Target, a cysteine proteinase inhibitor from Pentapetalae: MATLGGATPSSQNSTEIDSLARFAVEEHNKKENALLEFAKVVKAKEQVVAGTMHHLTVEVIDAGAKKLYEAKVWVKPWLNFKELQEFKPAGDSA

Starting nanobody (VHH): QVQLQESGGGLVQAGGSLRLSCAAAGRVSSLRFMGWFRQAPGKEREFVGTMDLRASATYYADSVKGRFIISRDNAKNTVYLQMNSLKPEDTAVYYCAAQTSVIGNFLENAYWGQGTQVTVSS

Modelled complex:
Amino acid sequence: MATLGGATPSSQNSTEIDSLARFAVEEHNKKENALLEFAKVVKAKEQVVAGTMHHLTVEVIDAGAKKLYEAKVWVKPWLNFKELQEFKPAGDSA
Amino acid sequence: QVQLQESGGGLVQAGGSLRLSCAAAGRVSSLRFMGWFRQAPGKEREFVGTMDLRASATYYADSVKGRFIISRDNAKNTVYLQMNSLKPEDTAVYYCAAQTSVIGNFLENAYWGQGTQVTVSS
Repeated sequence: MATLGGATPSSQNSTEIDSLARFAVEEHNKKENALLEFAKVVKAKEQVVAGTMHHLTVEVIDAGAKKLYEAKVWVKPWLNFKELQEFKPAGDSA
Repeated sequence: QVQLQESGGGLVQAGGSLRLSCAAAGRVSSLRFMGWFRQAPGKEREFVGTMDLRASATYYADSVKGRFIISRDNAKNTVYLQMNSLKPEDTAVYYCAAQTSVIGNFLENAYWGQGTQVTVSS
């Protein structure tokens, strides 16, 4: 996947960003047989690629505890395509 | 909010060329994608190509890559589809589509034009 520019703060409304984050959590749960509950989006950036790459910092509930994850979701709206590229525990904040 | 008007359709012989135009009016400053879909009789509307208006990057369906070129004229809020090396299977109604969202799928969220017929004779 080629990056056409750097990631910038998302310009999309919060409802659309939340739906993308829920998609990421749901896909992760299916792939890993996990039970994370989506809580909220903490940070969202978008990046021009073939379509857009969305870099989301997502707060989830894991067995009652709040945790932060970093998700990358690739979207091509003209194909009704969404794909979870990465979902990992957030590293230490800088 | 956004109105789209296609023009440039017509009858052309196989191997020929045709240029379609799509002029956007209304609240155009927030549009992110403008592009083209087509629909042949009895078939579903299919993607042809689109331009990310912020990046000026273009993306095409495999069936038209190398033959169709999308360009724009920002002063006129107009996107063009240059169709070269036309084949009979390119015969369809061509629809312009435009969308502000980078997330929502086009079929549910885009503004659409009325369509322009392209017929490629063998």

Residues are numbered sequentially along each chain, not by an antibody scheme. The site on the target spanned helix residues Glu16, Ile17 and Leu20, strand residues including Glu46, Val48, Thr52 and His54, and loops carrying Gln12, Val49 to Gly51 and Pro77 to Asn80. In the starting model, the binder's Phe33, Phe37, Phe47, Thr50, Tyr59 and Phe106 gathered around target Trp78. Its Arg32 and Arg54 formed salt bridges with target Glu46, and CDR3 reached the helix. Every structure and binding outcome described here was computed, not measured.

## Trial 1: V102W

V102W, in CDR3, scored far below the starting design. Binder Val102 had packed against target Gln12 and Thr52, with a backbone hydrogen bond to Gln12. The variant could not be docked with confidence, suggesting that an indole was too bulky here.

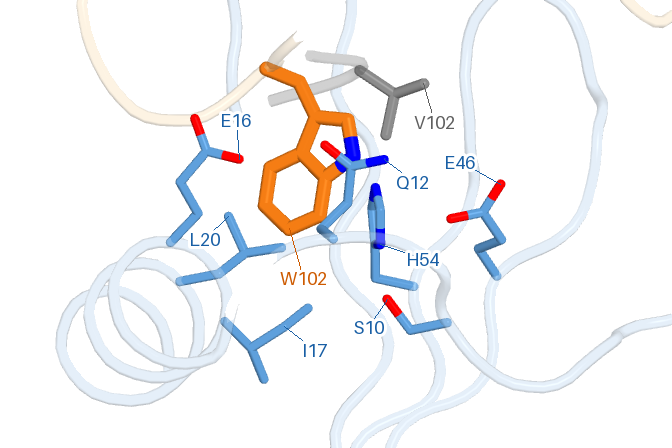
V102W (old side chain gray, new orange) laid onto the earlier pose, with target residues including Gln12, Glu46 and His54 in blue. Dashes in these pictures mark polar contacts in a single prediction; the text counts only contacts that most of the models share.

## Trial 2: Y59D/G104P

Computed binding went down with Y59D/G104P. In CDR2, Tyr59 had hydrogen-bonded to the backbone of target Val49 and rested on Ala50 and Trp78, while Gly104 in CDR3 only grazed target Glu16 and Pro77. No reliable pose emerged. A charge beside nonpolar residues or a proline constraining CDR3 could have been responsible.

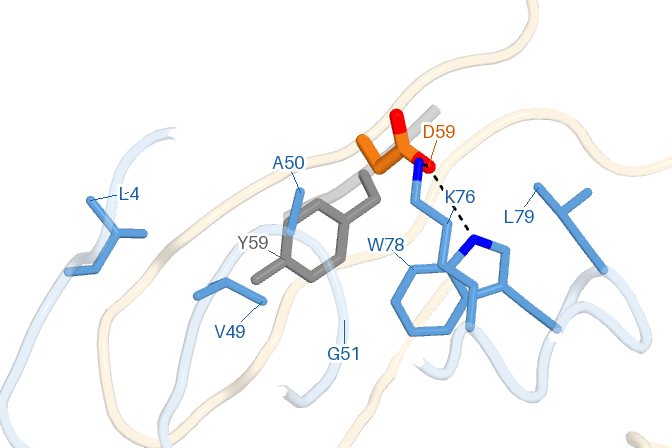
Y59D with target Val49, Ala50 and Trp78.

## Trial 3: Y59G

Y59G was computed to be strongly unfavorable, and the binder's placement became uncertain. Glycine left no side chain to meet target Val49, Ala50 or Trp78, and it may also have loosened the CDR2 backbone.

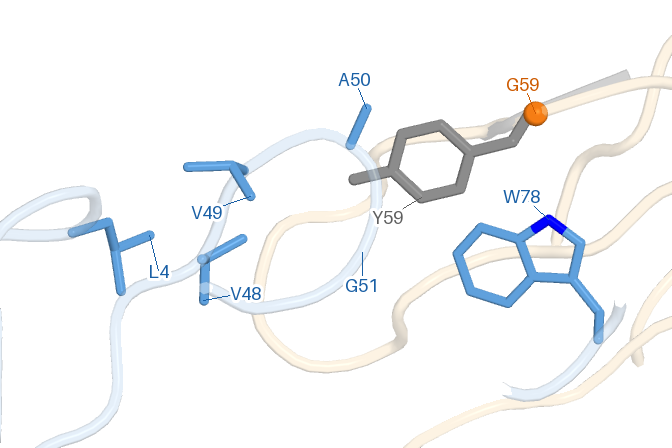
Y59G with target Val49, Ala50 and Trp78.

## Trial 4: N105L

N105L, in CDR3, was expected to reduce affinity. Leucine packed on target Asn80 as asparagine had, while binder Val102 gained a backbone hydrogen bond to target Thr52 and binder Ile103 reached target Ile17. These gains did not explain the decline, though an amide may suit the polar Asn80 better.

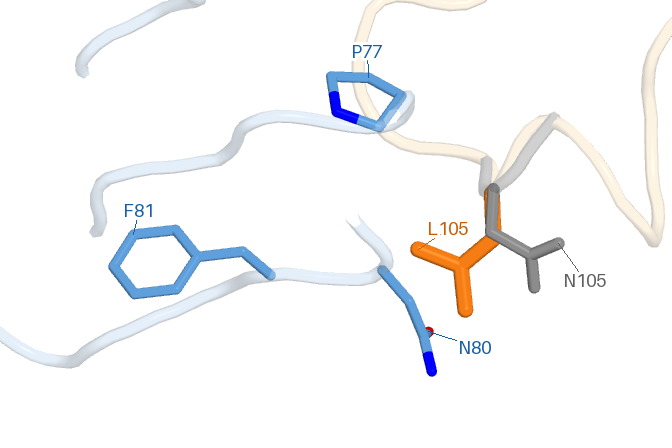
N105L with target Pro77, Asn80 and Phe81.

## Trial 5: Y59K/F106G

Y59K/F106G scored far below the current lead, still the starting design, and gave no trustworthy pose. The pair removed two rings from target Trp78. Phe106, in CDR3, had also packed on target Pro77 and shared a backbone hydrogen bond with it. Stripping this nonpolar cover was probably costly, but neither change could be singled out.

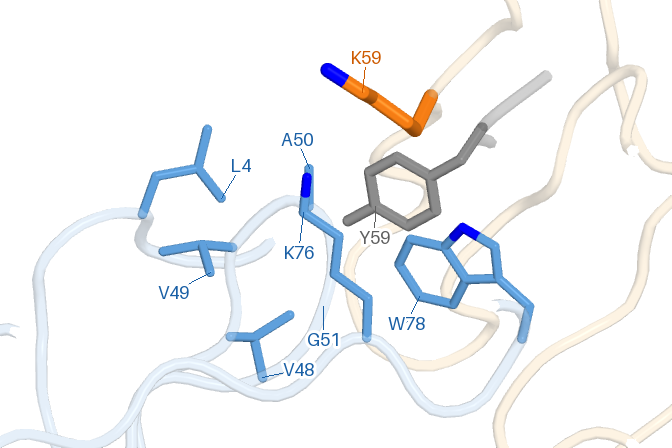
Y59K with target Val49, Ala50 and Trp78.

## Trial 6: S101T

With S101T, in CDR3, computed binding fell. Threonine kept the serine's hydrogen bond to target Glu16, packed against that residue and added a bond to Gln12. Elsewhere, binder Ile103 reached target Ile17, but framework Phe37 lost target Trp78. The extra methyl may have shifted the binder at the expense of that packing.

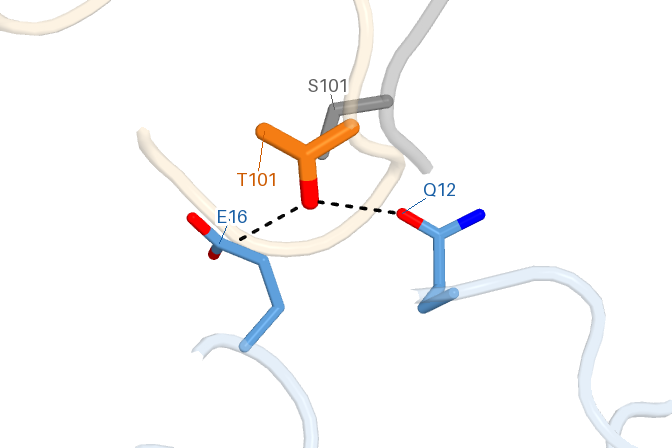
S101T with target Gln12 and Glu16.

## Trial 7: F106L

F106L was computed to be unfavorable and left the binding mode unresolved. Although leucine was still hydrophobic, it probably could not replace the flat face that binder Phe106 had offered to the rings of target Pro77 and Trp78.

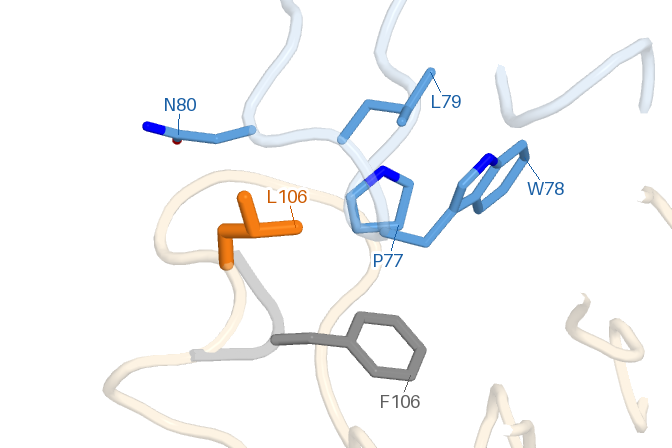
F106L with target Pro77, Trp78, Leu79 and Asn80.

## Trial 8: F33S

F33S, in CDR1, scored below the current lead. Phe33 had lain against target Pro77 and Trp78, whereas serine made no lasting contact. New contacts from binder Arg32 to target Ser11 and binder Tyr59 to target Val49 apparently did not make up for the missing ring.

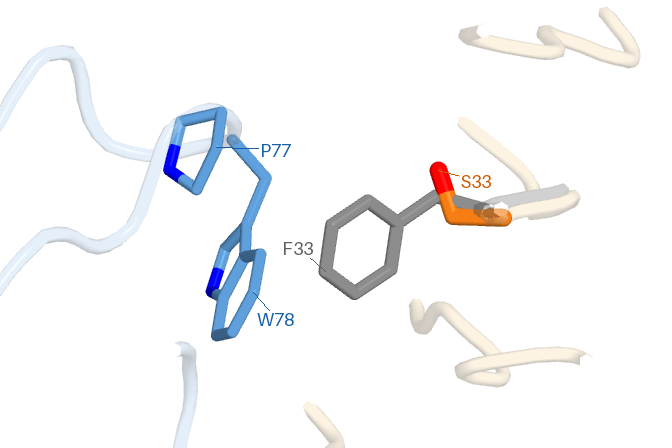
F33S with target Pro77 and Trp78.

## Trial 9: I103T

I103T was expected to lower affinity, and the model no longer settled on a dependable pose. Ile103, in CDR3, had nestled among target Gln12, Glu16, Leu20 and His54. The shorter, more polar threonine probably filled this space poorly, especially beside Leu20.

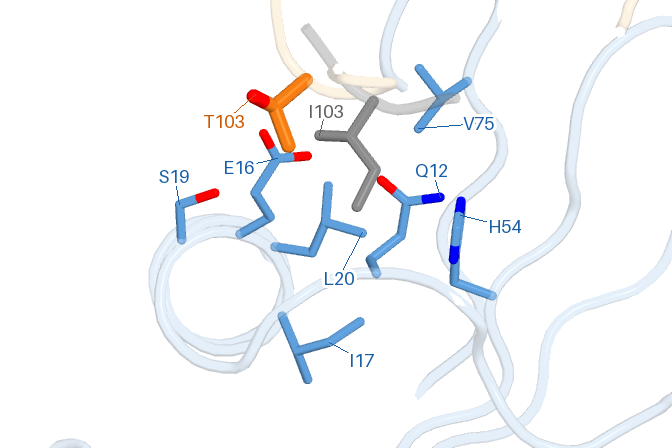
I103T with target Gln12, Glu16, Leu20 and His54.

## Trial 10: T100S/V102T

Computed binding went up with T100S/V102T, and this CDR3 pair became the current lead. Position 100 only brushed target Gln12, before and after. Thr102 kept the valine's packing on target Thr52 and backbone bond to Gln12, adding side-chain hydrogen bonds to Gln12 and Glu46 and a backbone bond to His54. Binder Ile103 also reached target Ile17. A hydroxyl on a valine-sized residue plausibly suited these polar neighbors, though neither change was tested alone.

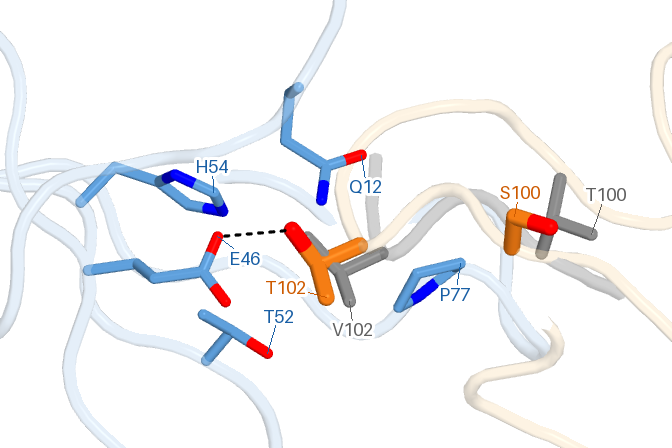
T100S/V102T with target Gln12, Glu46, Thr52 and His54.

## Trial 11: A55Y

A55Y, in CDR2, scored below the current lead. Ala55 had only skimmed target Val48, while tyrosine packed on both Val48 and Leu4. The added contact brought no predicted benefit, and the contacts did not reveal why.

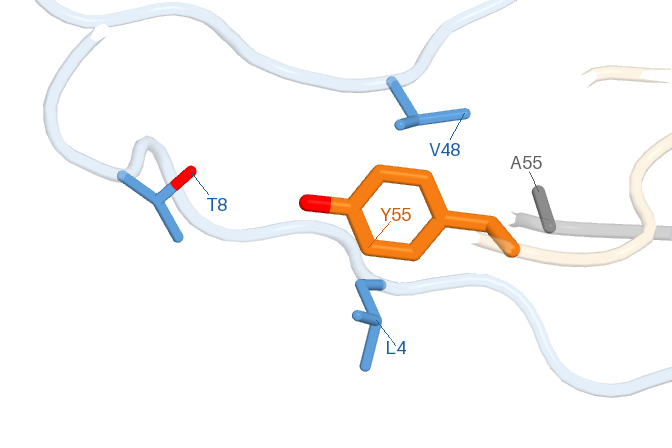
A55Y with target Leu4, Thr8 and Val48.

## Trial 12: Y59S/G104F

Y59S/G104F left computed binding about the same and was not kept. Ser59 still touched target Trp78 but gave up Val49 and Ala50, while Phe104 packed on target Glu16. Binder Asp52 gained packing on target Val48 and binder Ser100 a backbone bond to target Gln12, but binder Ser101 lost its bonds to Gln12 and Glu16. Gains may have offset losses, and in this pairing position 59 did without a ring.

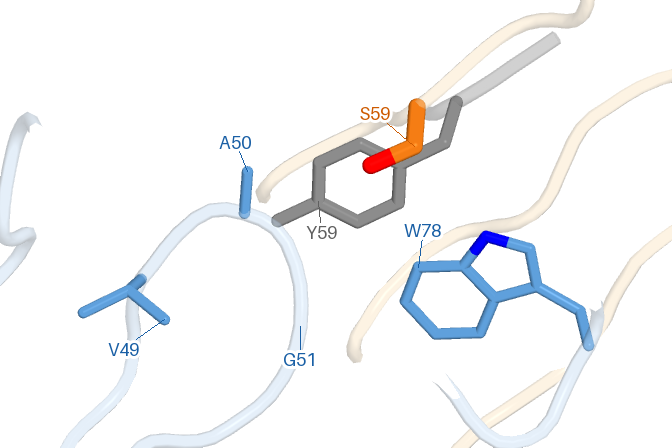
Y59S with target Val49, Ala50, Gly51 and Trp78.

## Trial 13: Y59F

Y59F scored about level with the current lead, which stayed in place. Phenylalanine lost the hydrogen bond to target Val49 but packed on Leu4, Val49, Ala50 and Trp78, while binder Phe33 slipped off target Pro77. The tyrosine hydroxyl thus seemed dispensable when the ring remained.

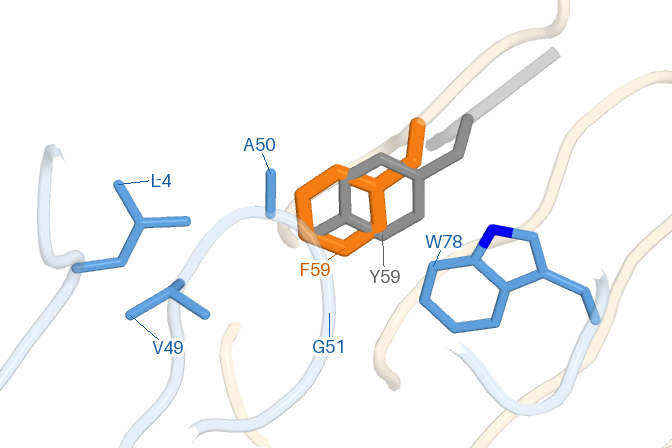
Y59F with target Leu4, Val49, Ala50 and Trp78.

## Trial 14: F33Y

F33Y was expected to enhance affinity and joined the current lead. Tyr33 preserved the packing on target Pro77 and Trp78 and added a hydrogen bond to target Thr52, although binder Ser101 lost its bond to target Gln12. Taken with F33S, this suggested that a hydroxyl helped here when a ring carried it within reach of the strand.

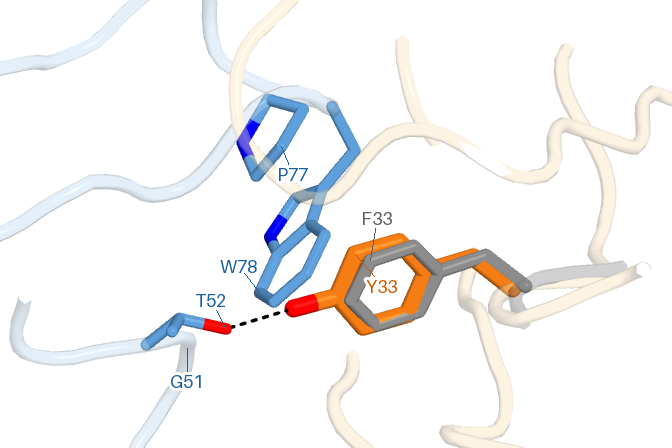
F33Y with target Thr52, Pro77 and Trp78.

## Trial 15: L107E

L107E, in CDR3, was computed to be favorable and was carried forward. Neither leucine nor glutamate made a persistent contact with the target, so the interface did not explain the gain. A charged residue may simply have suited a solvent-facing position.

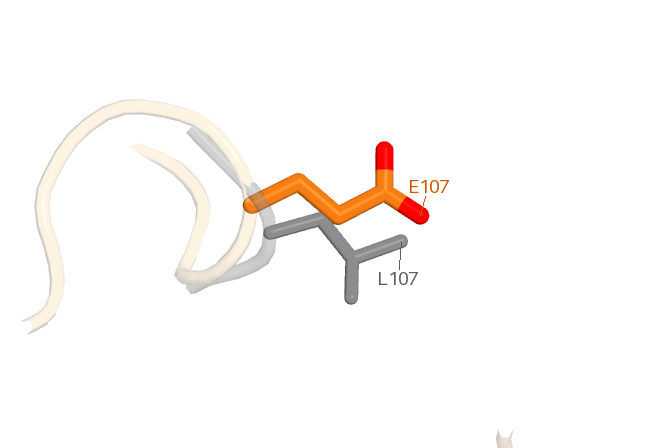
L107E, with no target residue close enough to be drawn.

## Trial 16: D52F

Computed binding dropped with D52F, in CDR2. Phe52 packed on target Val48, which the aspartate had hardly reached, and binder Arg32 and Ser100 gained hydrogen bonds to target Ser11 and Gln12, respectively. However, Arg32 lost its salt bridge to target Glu46, and framework Phe37 and Phe47 lost target Trp78 and Leu79, respectively. The bulky ring probably displaced more useful contacts than it made.

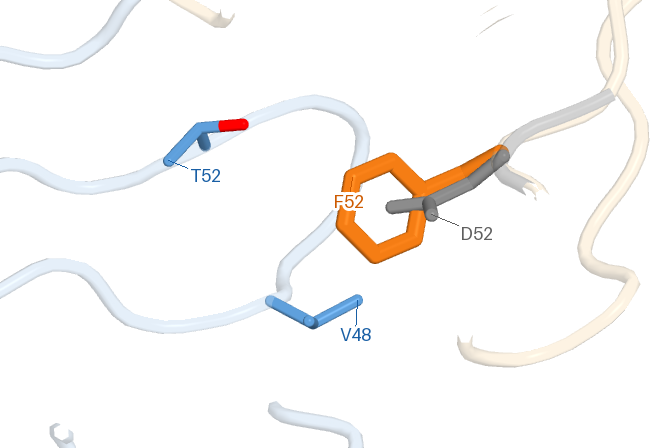
D52F with target Val48 and Thr52.

## The resulting design

The best design carried F33Y/T100S/V102T/L107E. It scored far above the starting design, and its interface was predicted with confidence.

Final sequence: QVQLQESGGGLVQAGGSLRLSCAAAGRVSSLRYMGWFRQAPGKEREFVGTMDLRASATYYADSVKGRFIISRDNAKNTVYLQMNSLKPEDTAVYYCAAQSSTIGNFEENAYWGQGTQVTVSS

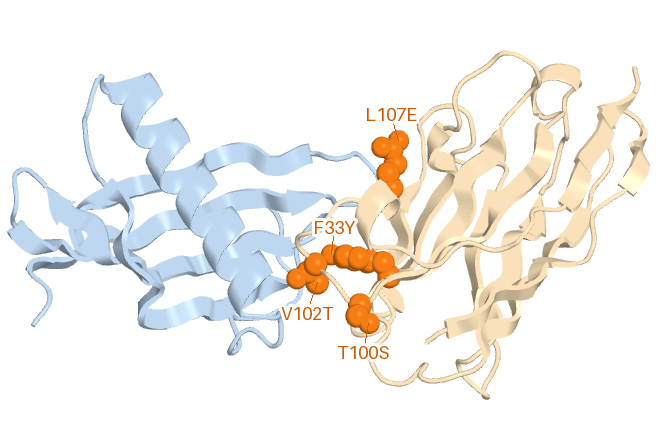
The final complex, with the target pale blue, the binder pale orange and the side chains that differ from the start as orange spheres.

## What the target wants from a binder

The predictions favored aromatic cover for target Pro77 and Trp78, from binder Phe106 and Tyr33 with support from framework Phe37 and Phe47. Tyr33 also supplied a hydrogen bond to target Thr52. At binder position 59, tyrosine and phenylalanine served about equally, and serine was tolerated alongside G104F.

Toward the helix and strands, the models favored a hydrophobic Ile103 against target Ile17 and Leu20, flanked by small polar residues: Ser101 for target Glu16, and Thr102, introduced with Ser100, for target Gln12 and Glu46. Binder Arg32 and Arg54 supplied positive charge for Glu46. Asparagine was preferred to leucine at binder position 105, and glutamate to leucine at 107, away from the interface.

The predictions argued against large aromatics at binder positions 52, 55 and 102, glycine at 59, threonine at 101 or 103, and loss of the ring at 33 or 106. Charged residues at 59 fared poorly, though only tried in pairs. Extra contacts alone did not ensure better computed binding, particularly when they came at the cost of packing on target Trp78 or a salt bridge to Glu46.